The target is an IRF tryptophan pentad repeat domain-containing protein from Annelida.

Target sequence: MLLRPWLELHLETGDVPGLEWVDRSRSMFRILWKHRSKGNWTSLHGAVFVEWAKNTGRYSDNMDSRPNYAHLKTRLRCAINKAPDIEEVESLTNMRAYEPFKVYKFLPKPG

Starting nanobody: QVQLAESGGGLVQPGGSLRLSCSASGGSDDFAAMGWYRQAPGKQRELVASIFDYPGPLTNYADSVKGRFTISRDNVEKRVYLEMNNLKPEDTAVYYCNAVSSAGEYWGQGTQVTVSS

Predicted starting complex, target first:
Amino acid sequence: MLLRPWLELHLETGDVPGLEWVDRSRSMFRILWKHRSKGNWTSLHGAVFVEWAKNTGRYSDNMDSRPNYAHLKTRLRCAINKAPDIEEVESLTNMRAYEPFKVYKFLPKPG
Amino acid sequence: QVQLAESGGGLVQPGGSLRLSCSASGGSDDFAAMGWYRQAPGKQRELVASIFDYPGPLTNYADSVKGRFTISRDNVEKRVYLEMNNLKPEDTAVYYCNAVSSAGEYWGQGTQVTVSS
Repeated sequence: MLLRPWLELHLETGDVPGLEWVDRSRSMFRILWKHRSKGNWTSLHGAVFVEWAKNTGRYSDNMDSRPNYAHLKTRLRCAINKAPDIEEVESLTNMRAYEPFKVYKFLPKPG
Repeated sequence: QVQLAESGGGLVQPGGSLRLSCSASGGSDDFAAMGWYRQAPGKQRELVASIFDYPGPLTNYADSVKGRFTISRDNVEKRVYLEMNNLKPEDTAVYYCNAVSSAGEYWGQGTQVTVSS
């Protein structure tokens, strides 16, 4: 599934921890962005990156090794940065918060 | 058009308190967040506090104001408040109300806060 339809599906269903709408008109969303080295990091903080990796066929539920969360995070960040219809809302992004997050908005689709 | 109006600024002694208020009018925008920025003379504008209300309230604070300032929001009246306690001379600045929707960012005209003996 392409990135924007994938995001819209999971934002609509609310089934991925750390991925949620931040406005009632459903045009802006936030993604938890906690560094694994922080205290109180849990698998919930990595869920969105794992689920995106599953969607692209880059991840399996193999219990023999821990996910490389830094890699998975980079893959999602790069995918978003390349998307012409998704833009970071830097004024609302807060990487210094206790639960760090980034905020993005969907741009109108080209007509 | 959305218009933001601030009130509650003034002169206060160190250790004192002020409450800033901001109201939004002129639209039916669904603001994802409202907040406060400040700018001291010779410095760049910096975030003081912000608040989301959906799906539930989430607050963010600059490190320099944590534990002293409290942001709150009234979505029915489209107001945002900043309760400022234990004020310090370093808090002296023009404070600006900010609101963000998918349509854009909106700013108030600013209100002066001066902390001096």

All structures and binding changes described here were predicted by computer, not measured in the lab.

The first mutant, E105N (numbered sequentially along the nanobody), was predicted to bind far more weakly than the starting design. Glu105 in CDR3 had hydrogen-bonded to the target's Ser91. With the shorter, neutral asparagine, the binder could not be placed reliably, so glutamate's reach or charge may have mattered.

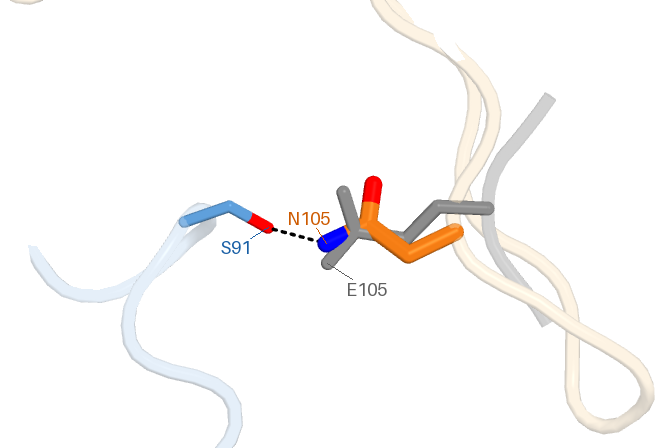
E105N beside target Ser91, with the old side chain in gray, the new one in orange and the target in blue. Throughout, dashed lines are the polar contacts of just the one model drawn; the discussion ignores those that don't recur across predictions.

With L58G in CDR2, predicted affinity fell. Leu58 had rested against the target's Phe101, and glycine had no side chain to cover that ring. The binder's Asp53 and Tyr54 picked up hydrogen bonds to the target backbone, but its Asp30 lost those to Arg24 and Ser25.

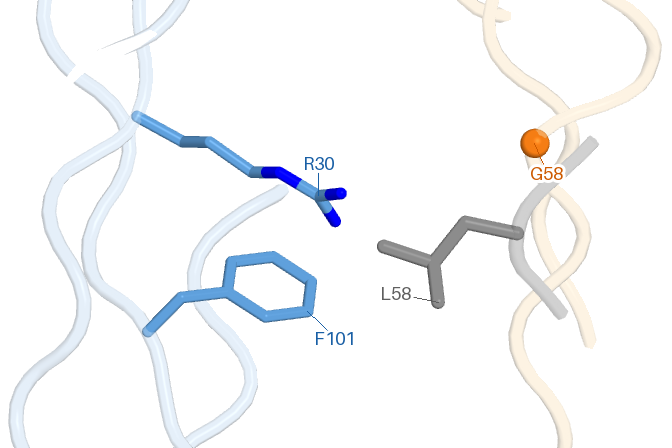
L58G with target Arg30 and Phe101.

For Y54F with A103R, the model expected binding to rise, and this mutant became the current lead. Phe54 in CDR2 lay along target residues Trp21 to Arg24, as tyrosine had, while CDR3 position 103 made no lasting contact before or after. Its neighbour Ser102 gained packing against target Met28 and a backbone hydrogen bond to Lys105, although the binder's Tyr37 and Phe52 let go of Ser91 and Val103, respectively. Neither change could be credited alone.

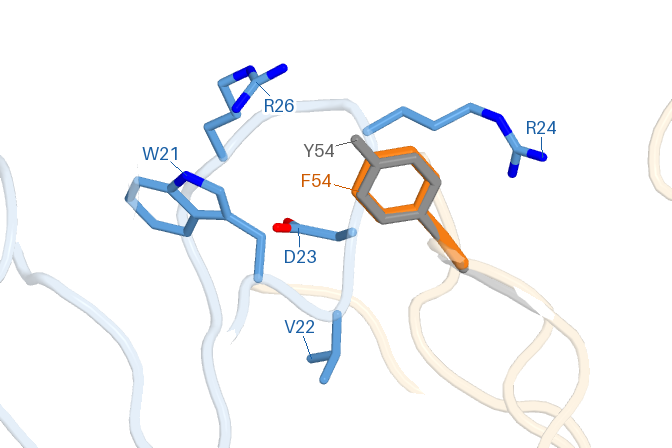
Y54F with target Trp21 to Arg24 and Arg26.

Next came F54Y with P55L, which badly hurt predicted binding. The restored tyrosine hydrogen-bonded to target Arg26, but Leu55 only grazed Glu20 and Trp21, where proline had sat against Glu20. The binder's Leu58 also left Phe101, and Ser102 lost its new contacts. Removing the rigid proline may have unsettled CDR2.

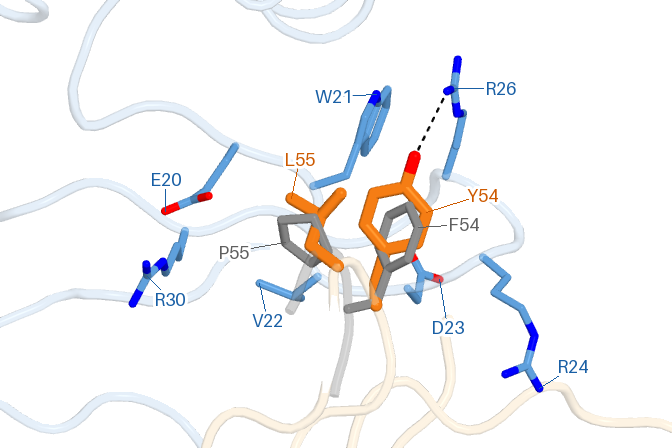
F54Y and P55L with target Glu20 to Arg24, Arg26 and Arg30.

The change F54V brought a decline in predicted binding. Valine still touched the target's Val22 and Asp23 but no longer reached Trp21 or Arg24, and the binder's Asp30 also lost hold of Arg24. Spanning this stretch seemed to take something as broad as an aromatic ring.

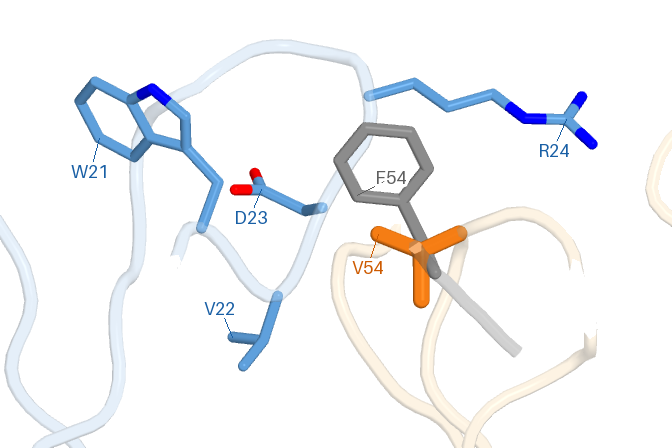
F54V with target Trp21 to Arg24.

According to the model, L58E decreased binding. Glutamate gave up the packing against target Phe101 for a salt bridge with Arg30, while coming close to the like-charged Glu20. The binder's Pro55 also slipped off Glu20. As with glycine, leaving Phe101 uncovered appeared costly, and an ion pair did not make up for it.

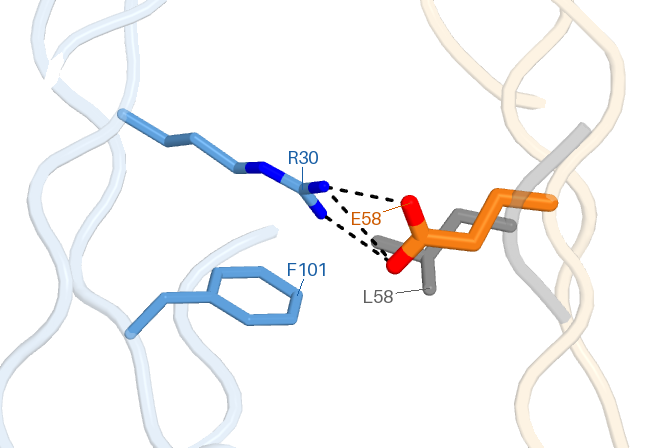
L58E with target Arg30 and Phe101.

Against the current lead, F52Y with E105R was computed to be far weaker. Phe52 in CDR2 had nestled among the target's Val22, Leu92 and Phe101, and Glu105 had bonded to Ser91. No trustworthy complex emerged, so the added hydroxyl, the charge reversal or both could have been responsible.

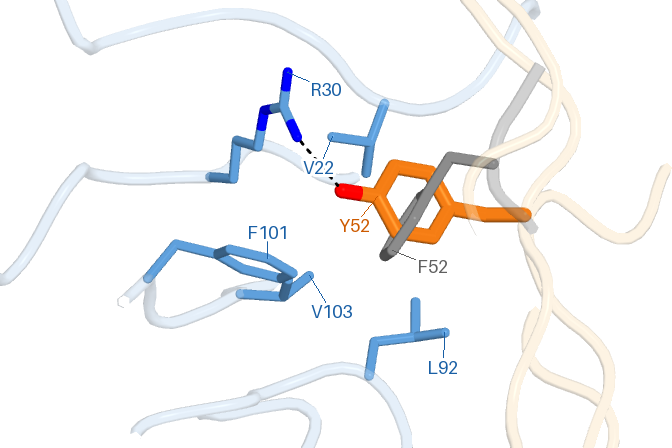
F52Y with target Val22, Arg30, Leu92, Phe101 and Val103.

When G56R was introduced into CDR2, predicted affinity rose, and the change was carried forward. Glycine had made no persistent contact, whereas arginine reached the target's Glu20 to form a salt bridge. It also approached the positive Arg30 on the target, but the attraction apparently outweighed that repulsion.

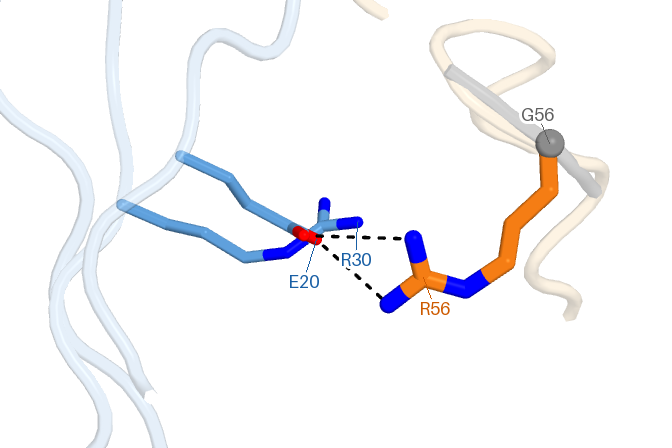
G56R with target Glu20 and Arg30.

For A33N in CDR1, binding was expected to rise, making this mutant the current lead. Asparagine leaned on the target's Leu92 just as alanine had, so the contacts did not explain the gain.

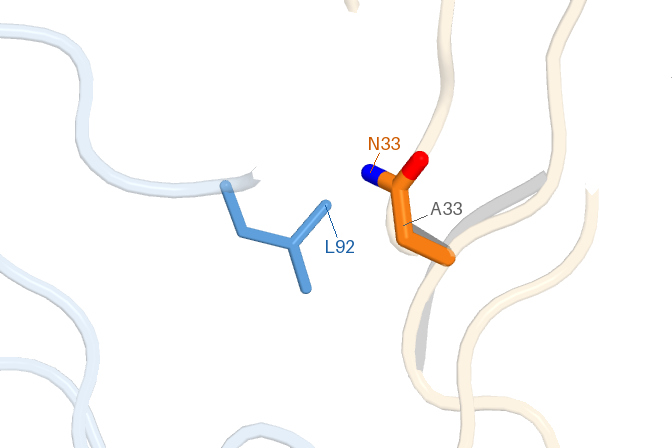
A33N with target Leu92.

Then came F52Y with D53E, which hurt modelled binding severely. Glu53 preserved aspartate's salt bridge to target Arg24. Tyr52 stayed against Val22 but exchanged its packing with Leu92 and Phe101 for a hydrogen bond to the Leu92 backbone, and the binder's Leu58 and Glu105 lost their partners. A hydroxyl in that hydrophobic patch was a plausible cause, though the longer acid at 53 could not be excluded.

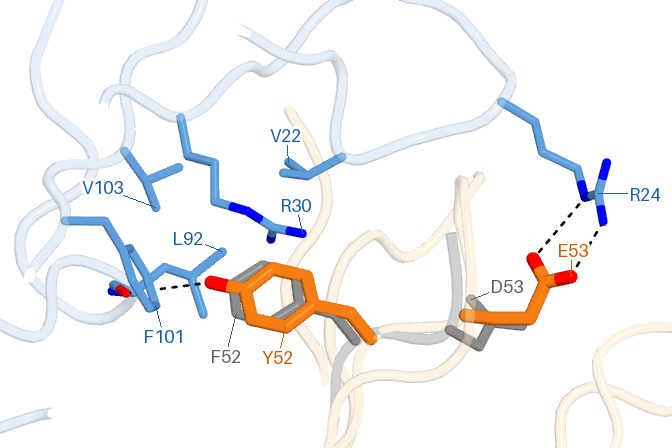
F52Y and D53E with target Val22, Arg24, Arg30, Leu92, Phe101 and Val103.

D53R and S102L were made together, and the predicted outcome was a steep decline. Asp53 had paired with target Arg24, while Ser102 had engaged Met28 and Lys105. Arginine would have set one positive charge against another, and leucine might have crowded CDR3, but without a dependable bound structure both ideas remained conjecture.

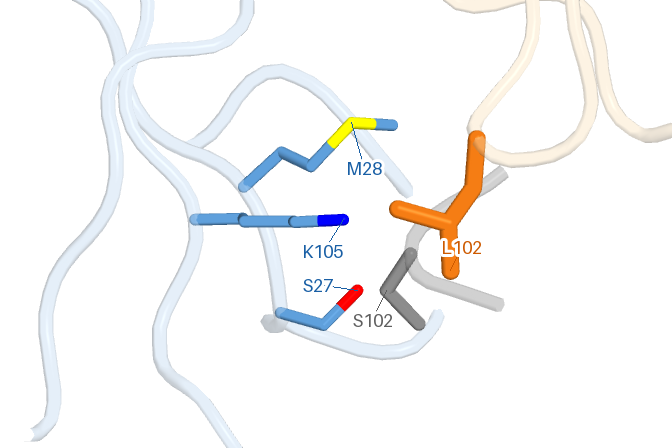
S102L with target Ser27, Met28 and Lys105.

In the model, F52K greatly decreased binding. The nanobody adopted a different orientation, with Lys52 forming a salt bridge to target Glu20 in place of the ring's contacts with Val22, Leu92 and Phe101. That nonpolar patch probably could not accommodate a charge.

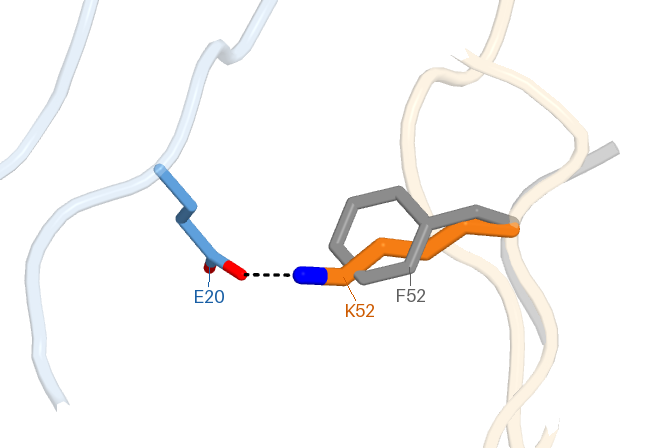
F52K with target Glu20, the old binder superimposed on the new pose.

Compared with the current lead, P55M was predicted to be much weaker. Methionine lost proline's contact with target Glu20 and merely brushed Trp21. The binder's Asp53 also parted from Arg24, and its Glu105 from Ser91, suggesting that proline's constraint on the backbone helped position more than its own side chain.

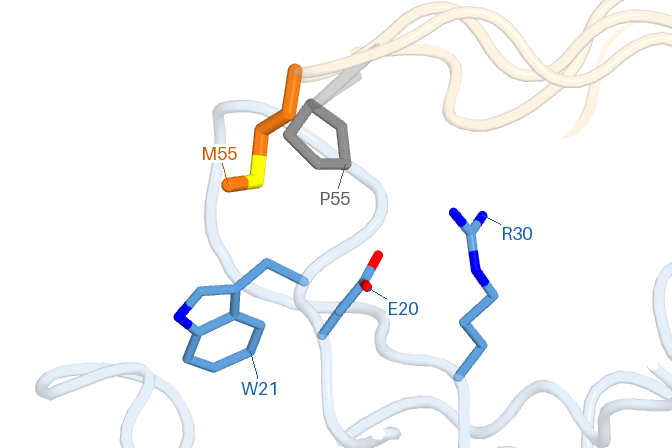
P55M with target Glu20, Trp21 and Arg30.

With A32N in CDR1, computed affinity fell sharply. The alanine methyl had been tucked against the target's Val22 and Met28, and the mutant found no convincing way to bind. There was probably little room at that spot for a larger, polar side chain.

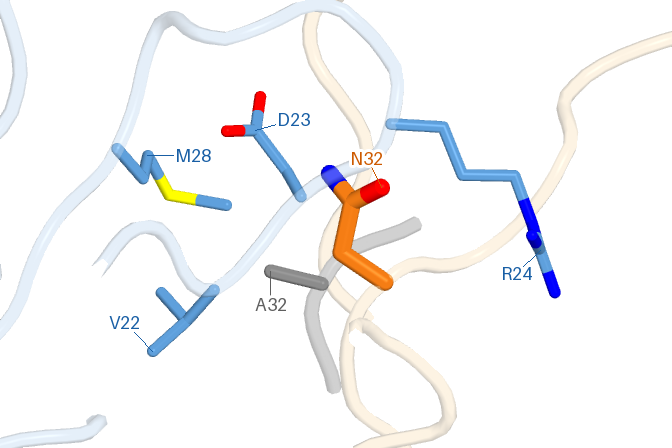
A32N with target Val22, Asp23, Arg24 and Met28.

For L58M, the model expected binding to hold, and leucine stayed in the current lead. Methionine maintained the packing against target Phe101 and also touched Arg30, to no evident benefit. Taken with glycine and glutamate, this suggested that position 58 needed a hydrophobic side chain long enough to reach the ring.

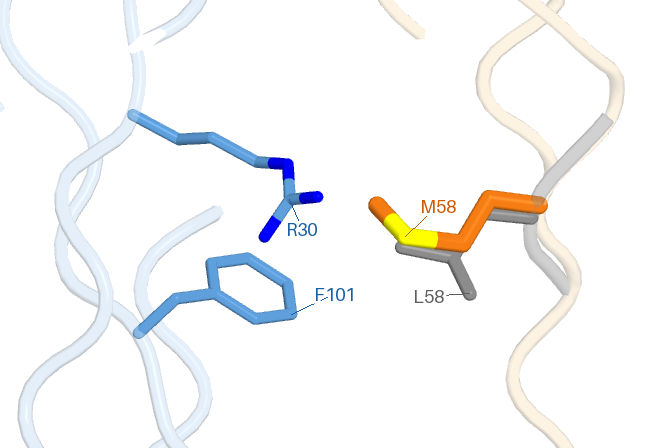
L58M with target Arg30 and Phe101.

As for F54Y on its own, it left predicted binding about the same. Both rings covered target Trp21 to Arg24, and phenylalanine was retained. This indifference to the hydroxyl pointed to P55L as the source of the earlier paired loss, and perhaps to A103R for the paired gain, although the surrounding sequence had since changed.

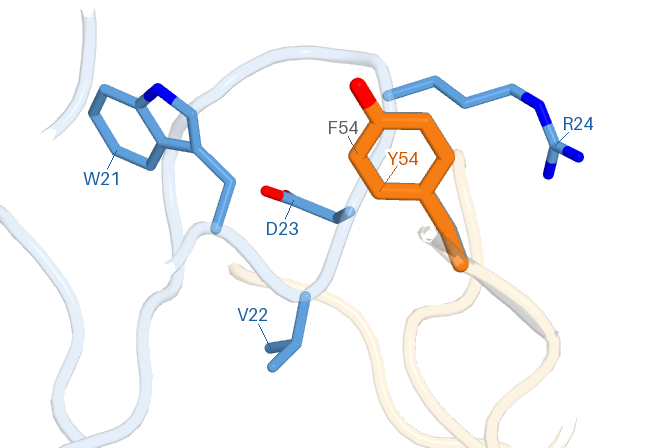
F54Y with target Trp21 to Arg24.

The change P55D produced a large predicted decline. Aspartate found no stable partner where proline had met target Glu20, while the binder's Asp30 lost contacts with Ser25 and its Glu105 with Ser91. Repulsion from Glu20 may have contributed, but the leucine and methionine mutants had also fared badly, making loss of proline's shape the likelier common cause.

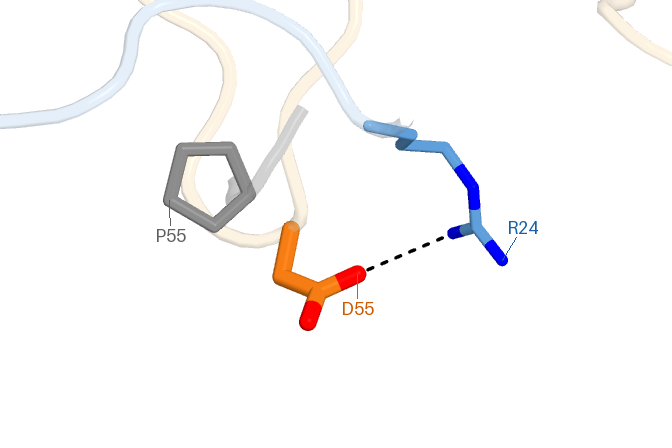
P55D with target Arg24, the old binder superimposed on the new pose.

The best design carried A33N, Y54F, G56R and A103R. It was predicted to bind far better than the starting nanobody, with a confidently modelled interface.

Final sequence: QVQLAESGGGLVQPGGSLRLSCSASGGSDDFANMGWYRQAPGKQRELVASIFDFPRPLTNYADSVKGRFTISRDNVEKRVYLEMNNLKPEDTAVYYCNAVSSRGEYWGQGTQVTVSS

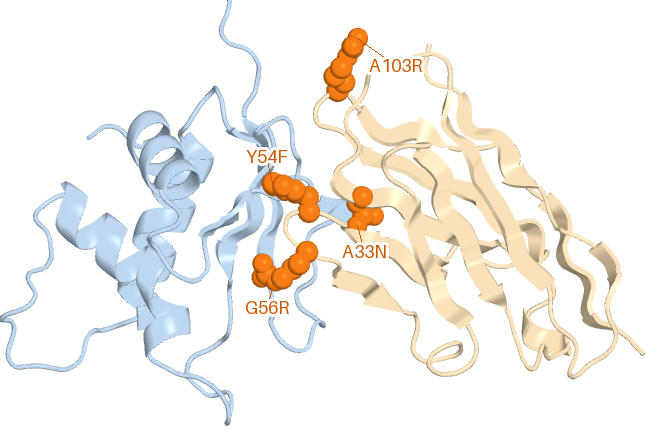
The final complex, with the target in pale blue, the binder in pale orange and side chains that differ from the start as orange spheres.

Overall, the predictions favored an interface built around CDR2. They preferred phenylalanine at 52 against the target's Val22, Leu92 and Phe101, an aromatic ring at 54 along Trp21 to Arg24, proline at 55, and leucine or methionine at 58 over Phe101. Complementary charges accompanied this packing, with the binder's Asp53 facing Arg24 and its Arg56 facing Glu20.

In CDR1 they favored a small alanine at 32 against target Val22 and Met28, and asparagine at 33 beside Leu92, while Asp30 held the target's Arg24 and Ser25. In CDR3 they favored keeping Glu105 for target Ser91, with Val100 against Leu92 and Ser102 against Met28 and Lys105, though Val100 was never varied and neither Ser102 nor Arg103 was tested alone. They argued against polar or charged groups at 52, a larger polar residue at 32, smaller side chains at 54 or 58, replacing Pro55 or Glu105, and trading hydrophobic packing for a salt bridge.